# Substitutions in a minibinder against an anti-sigma factor antagonist

## The starting design

The starting design was a 64-residue, three-helix minibinder set against a mostly helical surface of an anti-sigma factor antagonist from Acetobacteraceae. All structures and binding effects described here were computed, and none were measured.

Target sequence: MDIKVNIRPEGTEVSLSGKLTFAAHAAFRTVVTEHVDRPGGQAVTLDLGGIEYIDSAGLGMLLLAREAAQKHGRAVILRGARAQVARILSVSKFDLLFGIRP

Starting binder: NNFFSEAFTDEEKERLKKVVKRLKERLEEDLAKAKEEDDEELEEAYEFILDQFDDMQEFLNEDN

A model of the two together, with the target as the first chain:
Amino acid sequence: MDIKVNIRPEGTEVSLSGKLTFAAHAAFRTVVTEHVDRPGGQAVTLDLGGIEYIDSAGLGMLLLAREAAQKHGRAVILRGARAQVARILSVSKFDLLFGIRP
Amino acid sequence: NNFFSEAFTDEEKERLKKVVKRLKERLEEDLAKAKEEDDEELEEAYEFILDQFDDMQEFLNEDN
Repeated sequence: MDIKVNIRPEGTEVSLSGKLTFAAHAAFRTVVTEHVDRPGGQAVTLDLGGIEYIDSAGLGMLLLAREAAQKHGRAVILRGARAQVARILSVSKFDLLFGIRP
Repeated sequence: NNFFSEAFTDEEKERLKKVVKRLKERLEEDLAKAKEEDDEELEEAYEFILDQFDDMQEFLNEDN
């Protein structure tokens, strides 16, 4: 899984590509620790447009990011999910915890 | 190795257990509505997601 971080005045953007599964957990946790689990006051956007596949481990990683952001009052926005990922998010009730954007 | 034991601290696991419990409660309510309305496709979608959350809870409850 590849990760790109873009820090902006309006918030942090994290672009993810590949598969959001267990194999990605170390890289994803590093991003959460460095860019999400910190004060900043701005929303964190996770761009899922490059994610081909997500499973239960991947859903857990998204929840981890949300819990880390919540500690600092930061919202997490999930953007650009496609195909299988979009379908899973649409039925997961993640809209109760995340902002969901096309 | 349990994925969630390696990926999460004990504090993080406890927070995730609460969140997943809350999501499952809402999903079970909506599954009941889908069954009431005979929406079989939506029933299957909610059951699939509940299975994913059951897997997650199983891993969150395992200790190493």

Binder helix 1 and the following loop lay against target F22, H25, A57, G60 and L64. Helix 2 ran past target L63 to F94, L96 and L97, with salt bridges from binder E12 to target R29 and from binder D30 to target K93. Helix 3 covered target S56, L59, I88, V91 and S92.

Each mutant was made from, and compared with, the best design up to that point, called the reference. All substitutions were in the binder.

## V19T

V19T was expected to leave binding essentially unchanged. In helix 2, V19 only grazed target L63, E67 and L97, and the similarly sized but more polar threonine still brushed the latter two. The position apparently had little hydrophobic contact to lose, and the starting design remained the reference.

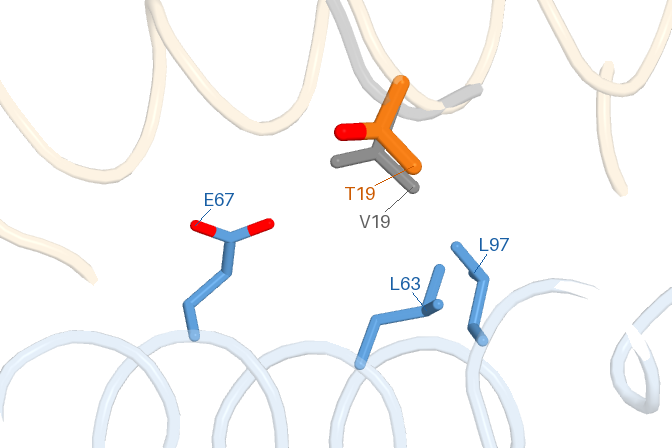
V19T beside target L63, E67 and L97, with the old side chain in gray, the new one in orange and target residues in blue. Throughout, dashed lines are the polar contacts of just the one model drawn; the discussion ignores those that don't recur across predictions.

## A7F and F8Y

With A7F and F8Y together, the mutant was expected to be a stronger binder, and it became the reference. F7, in helix 1, kept the alanine's contact with target H25 and its backbone hydrogen bond to target R29. In the loop, Y8 stayed against target L64 but lost the contact F8 had made with target G60. The larger side chain at position 7 may have filled the interface better, but neither substitution was tested alone.

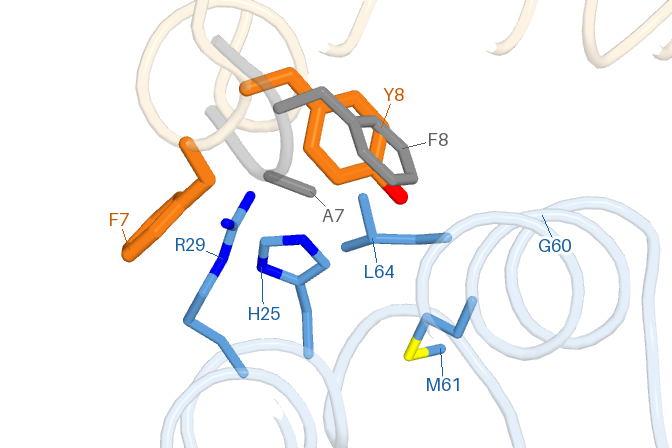
A7F and F8Y with target H25, R29, G60, M61 and L64.

## L16F

L16F gave a mutant expected to bind more weakly, and was dropped. L16, in helix 2, had rested against target L63, whereas the mutant could not be placed on the target reliably. A rigid aromatic ring may have been too bulky for the space between the helices.

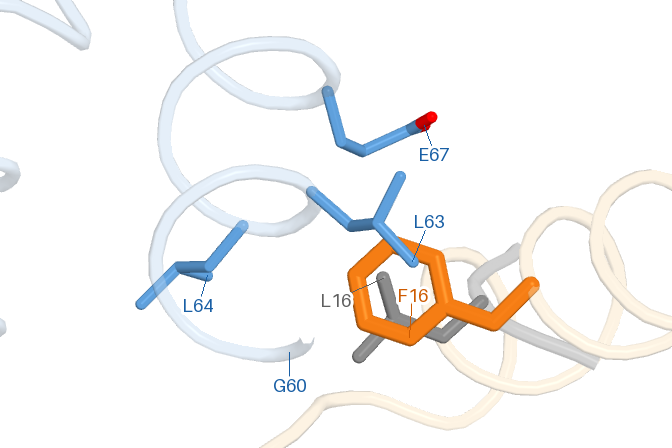
L16F near target G60, L63, L64 and E67.

## D30Y

A much weaker binder was expected from D30Y, so aspartate was retained. D30, in helix 2, had lain against target K93 and formed a salt bridge with it. Tyrosine added bulk and removed the complementary charge, either of which could have mattered. The mutant's binding geometry was too uncertain to interpret.

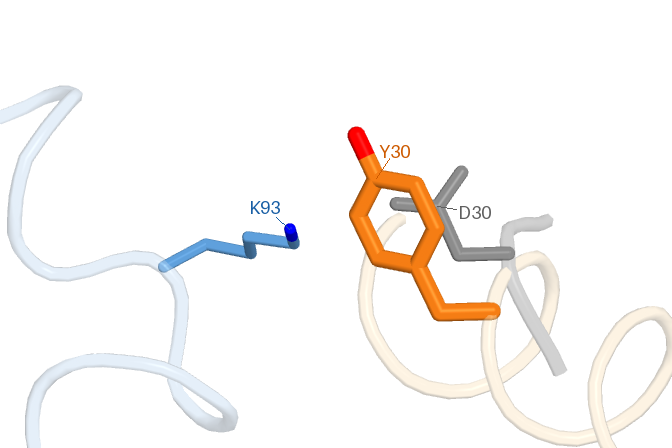
D30Y beside target K93.

## E12R

The charge reversal E12R, early in helix 2, was expected to weaken binding and was not kept. E12 had paired with target R29 and touched target L64. Arginine kept the L64 contact but paired with target D37 and E67 instead, close to the like charge of target K71. Meanwhile binder F3 left target F22, and binder F7 lost target H25 and R29 while gaining target V32. The new salt bridges apparently did not compensate for unsettling helix 1.

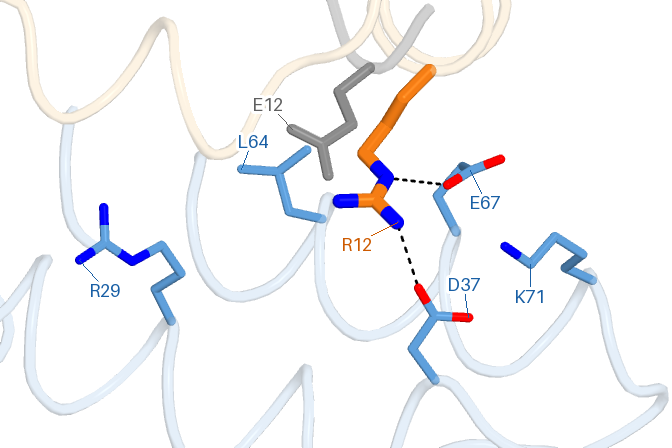
E12R among target R29, D37, L64, E67 and K71.

## R15Q

The R15Q mutant was also expected to be a weaker binder and was set aside. In the reference, R15 of helix 2 formed a salt bridge with target E67 and lay along target K71. The shorter, neutral glutamine only skimmed target L64, and binder M56 lost contact with target L63. The missing charge pair was a plausible cause.

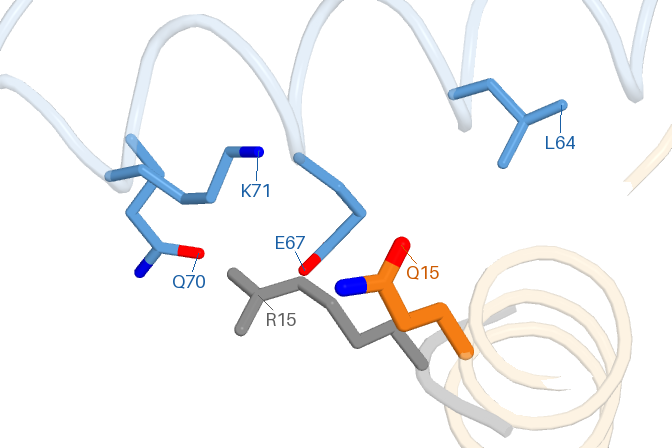
R15Q with target L64, E67, Q70 and K71.

## L27V

L27V was expected to make a much stronger binder and was adopted into the reference. L27, in helix 2, had pressed against target K93, while valine made only glancing contact with target V91, S92 and K93. Binder R26 now reached target K93 and binder F53 reached target S92, although binder V19 lost contact with target E67. The shorter side chain may have let its neighbours settle closer to the target, since its own contacts did not explain the gain.

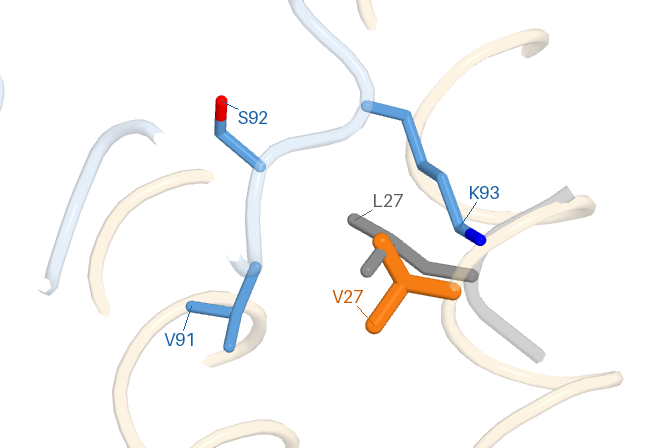
L27V facing target V91, S92 and K93.

## M56Q

With M56Q, the mutant was expected to be a far weaker binder, and methionine stayed. Binder M56, in helix 3, had nestled against target S56 and L59. Glutamine traded those contacts for a hydrogen bond to the backbone of target S56, and binder R26 lost target K93. The hydrogen bond probably could not repay the cost of putting a polar amide in a largely nonpolar site.

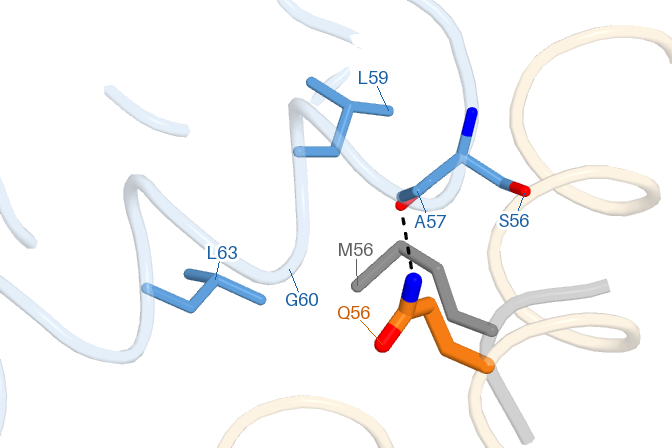
M56Q with target S56, A57, L59, G60 and L63.

## I49T

Weaker binding was expected for I49T, which was discarded. At this helix 3 position, threonine touched target V91 and S92 just as isoleucine had. Binder V27 gained contact with target S92, but binder L23 lost target L63 and binder F53 lost target F94. The smaller, more polar side chain may have given less support to the surrounding hydrophobic cluster.

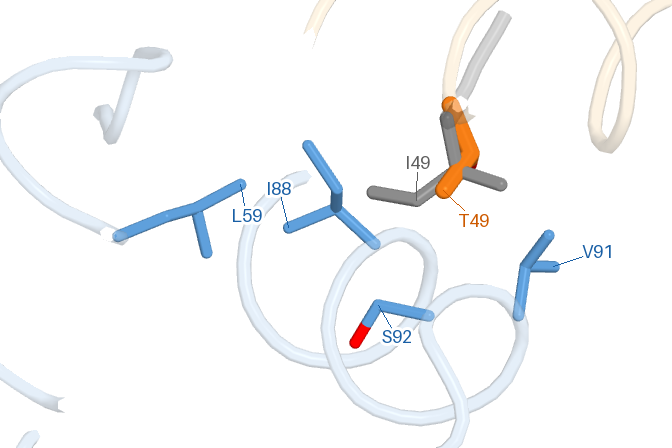
I49T near target L59, I88, V91 and S92.

## F4Y

F4Y was expected to bind about as well as the reference, which stayed in place. F4, in helix 1, had touched target F22, whereas tyrosine had no persistent partner on the target. This suggested that the phenylalanine's contact had contributed little.

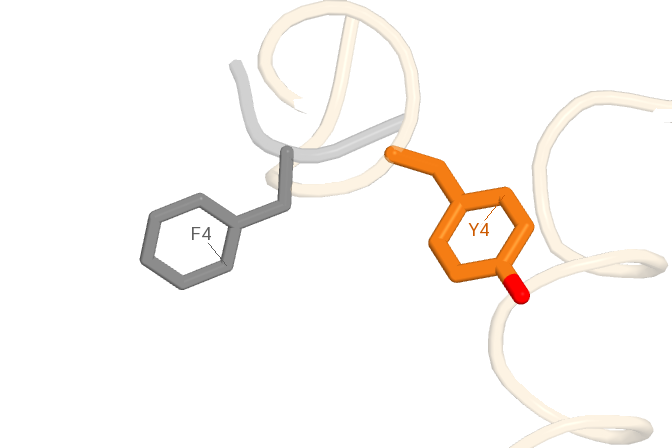
F4Y, with the old binder laid onto the new pose and no target residue close enough to be drawn.

## I49E

The I49E mutant was expected to be a weaker binder and was not carried forward. Glutamate kept the isoleucine's contact with target V91 and hydrogen-bonded to target S92, while binder Y46 gained a hydrogen bond to target K93. However, binder F48 lost target I88, binder F53 lost target F94, and binder Q52 lost its hydrogen bond to the backbone of target S56. As with threonine, a polar residue here seemed to loosen the neighbouring packing.

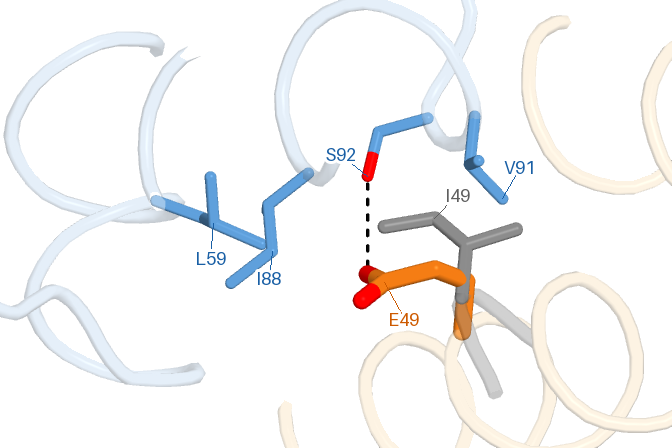
I49E near target L59, I88, V91 and S92.

## F4L

F4L yielded a mutant expected to be a stronger binder, and this became the reference. Leucine kept the contact with target F22 and also reached target A57. Taken with F4Y, this suggested that a compact aliphatic side chain fitted the patch better than an aromatic ring.

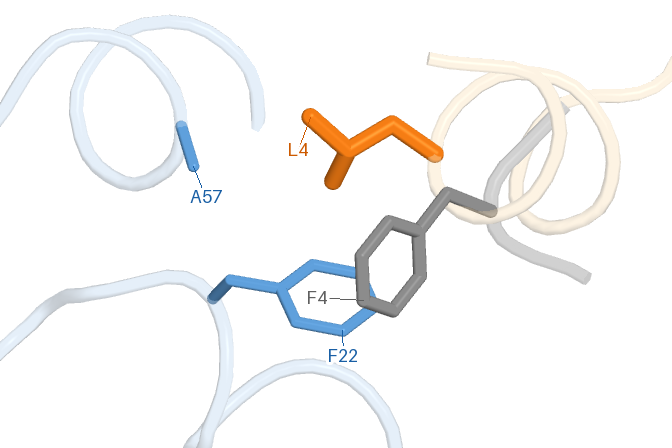
F4L with target F22 and A57.

## K17I

No appreciable change in binding was expected from K17I, and lysine was kept. Neither residue at this helix 2 position engaged the target consistently, so the added hydrophobic surface apparently had nothing to bind.

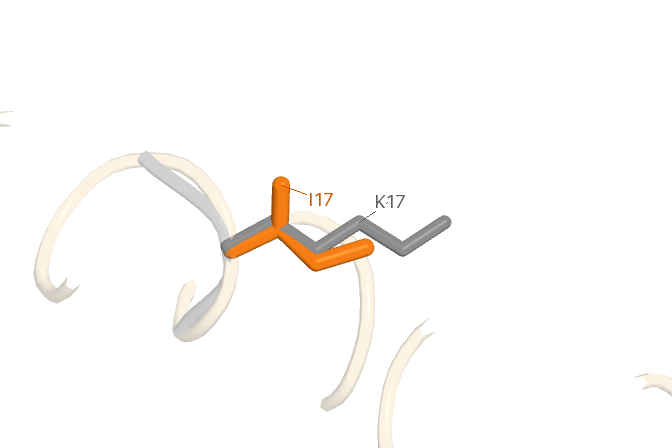
K17I, with no target residue close enough to be drawn.

## E11R

E11R was likewise expected to be neutral and did not replace the reference. Neither glutamate nor arginine made a lasting target contact from this helix 2 position. Unlike the adjacent E12, E11 had no salt bridge across the interface to lose, which probably explained its tolerance of charge reversal.

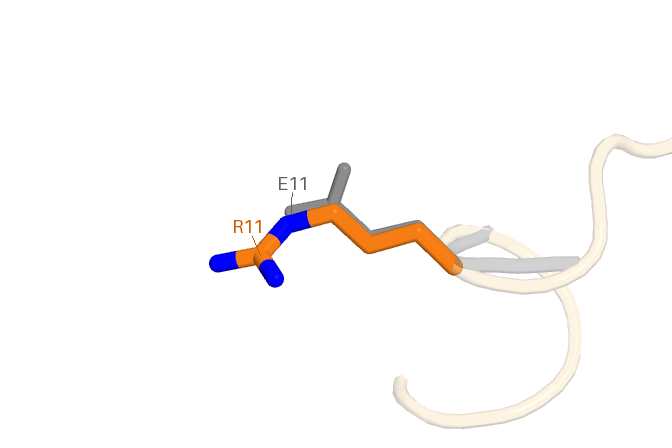
E11R, with no target residue near enough to be shown.

## R15Q and L42R

Combining R15Q and L42R was expected to produce a much weaker binder, and both were rejected. In this reference, R15 only brushed target E67 and K71, and L42, in helix 3, only brushed target V91. The mutant had no dependable docked arrangement. R15Q alone had been unfavorable earlier, and arginine near the nonpolar target V91 may have added a penalty, but their shares could not be separated in this background.

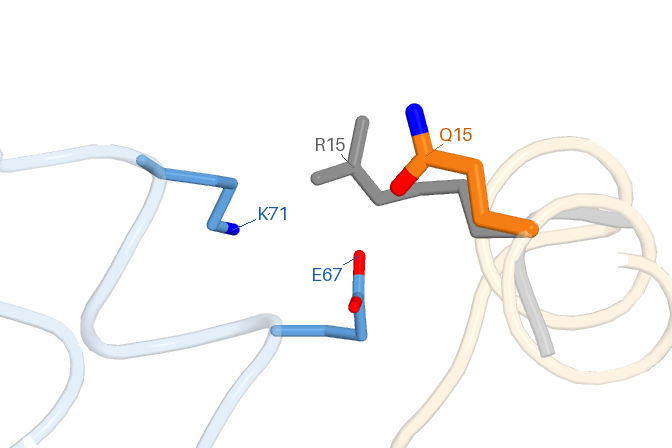
R15Q near target E67 and K71, with the double mutant laid onto the earlier design's pose.

## V19T in the updated reference

V19T again gave a mutant expected to bind much like its reference, and valine remained. This time V19 sat against target L63, while threonine hydrogen-bonded to target E67 instead. The polar contact may have roughly offset the lost nonpolar one.

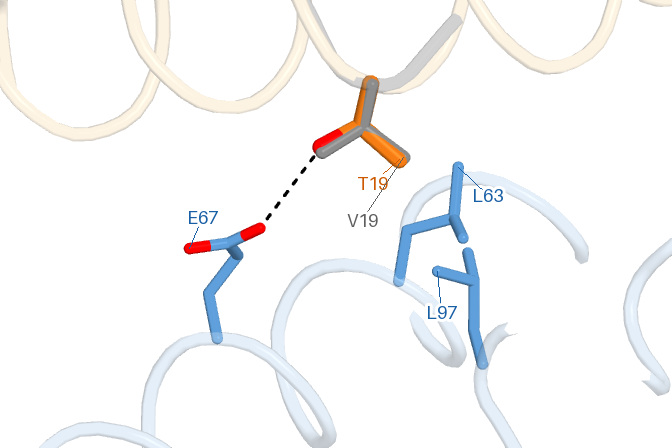
V19T with target L63, E67 and L97.

## F7H and E12Y

The mutant carrying F7H and E12Y was expected to be a far weaker binder and was not adopted. F7 had lain among target H25, R29, M61 and L64, with a backbone hydrogen bond to R29, but histidine held none of these contacts. Y12 gave up the salt bridge to target R29, hydrogen-bonded to target D37 and K71, and touched target L64, E67 and A68. Binder L4 also lost target F22. As with E12R, helix 1 appeared to lose its footing, although neither substitution could be blamed individually.

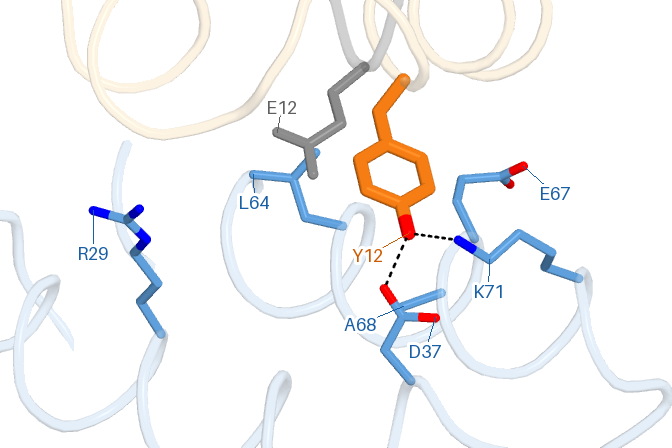
E12Y from the double mutant, with target R29, D37, L64, E67, A68 and K71.

## The final design

The best design overall carried F4L, A7F, F8Y and L27V. It was expected to be a much stronger binder than the starting design, and its interface was predicted with confidence.

Final binder: NNFLSEFYTDEEKERLKKVVKRLKERVEEDLAKAKEEDDEELEEAYEFILDQFDDMQEFLNEDN

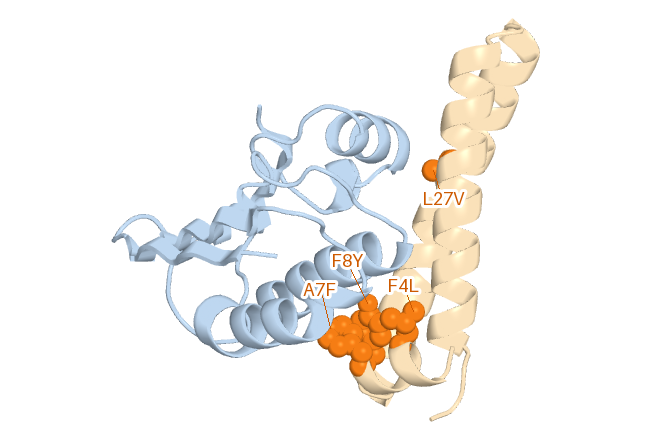
The final complex, with the target in pale blue, the binder in pale orange and the side chains that differ from the start as orange spheres.

## What the predictions favored

The predictions favored a hydrophobic interface with closely fitted side chains. Leucine was preferred to aromatic rings at binder position 4, against target F22 and A57, and to phenylalanine at position 16, against target L63. F7 and Y8 were favored as a pair, with F7 spanning target H25, R29, M61 and L64. At position 27, facing target V91 to K93, the smaller valine was strongly preferred to leucine.

Helix 3 was best served by nonpolar I49 against target V91 and S92, and M56 against target S56, L59 and L63. Binder L23, F48 and F53 extended the modelled packing over target I88, F94 and L97, but were never varied.

Around this core, the predictions favored acidic residues at binder positions 12 and 30, opposite target R29 and K93, and arginine over glutamine at position 15, near target E67. Positions 11, 17 and 19 tolerated the substitutions tried. The changes to avoid were added bulk at position 16, loss of those charged residues, and polar side chains at positions 49 and 56, even when they formed a new hydrogen bond.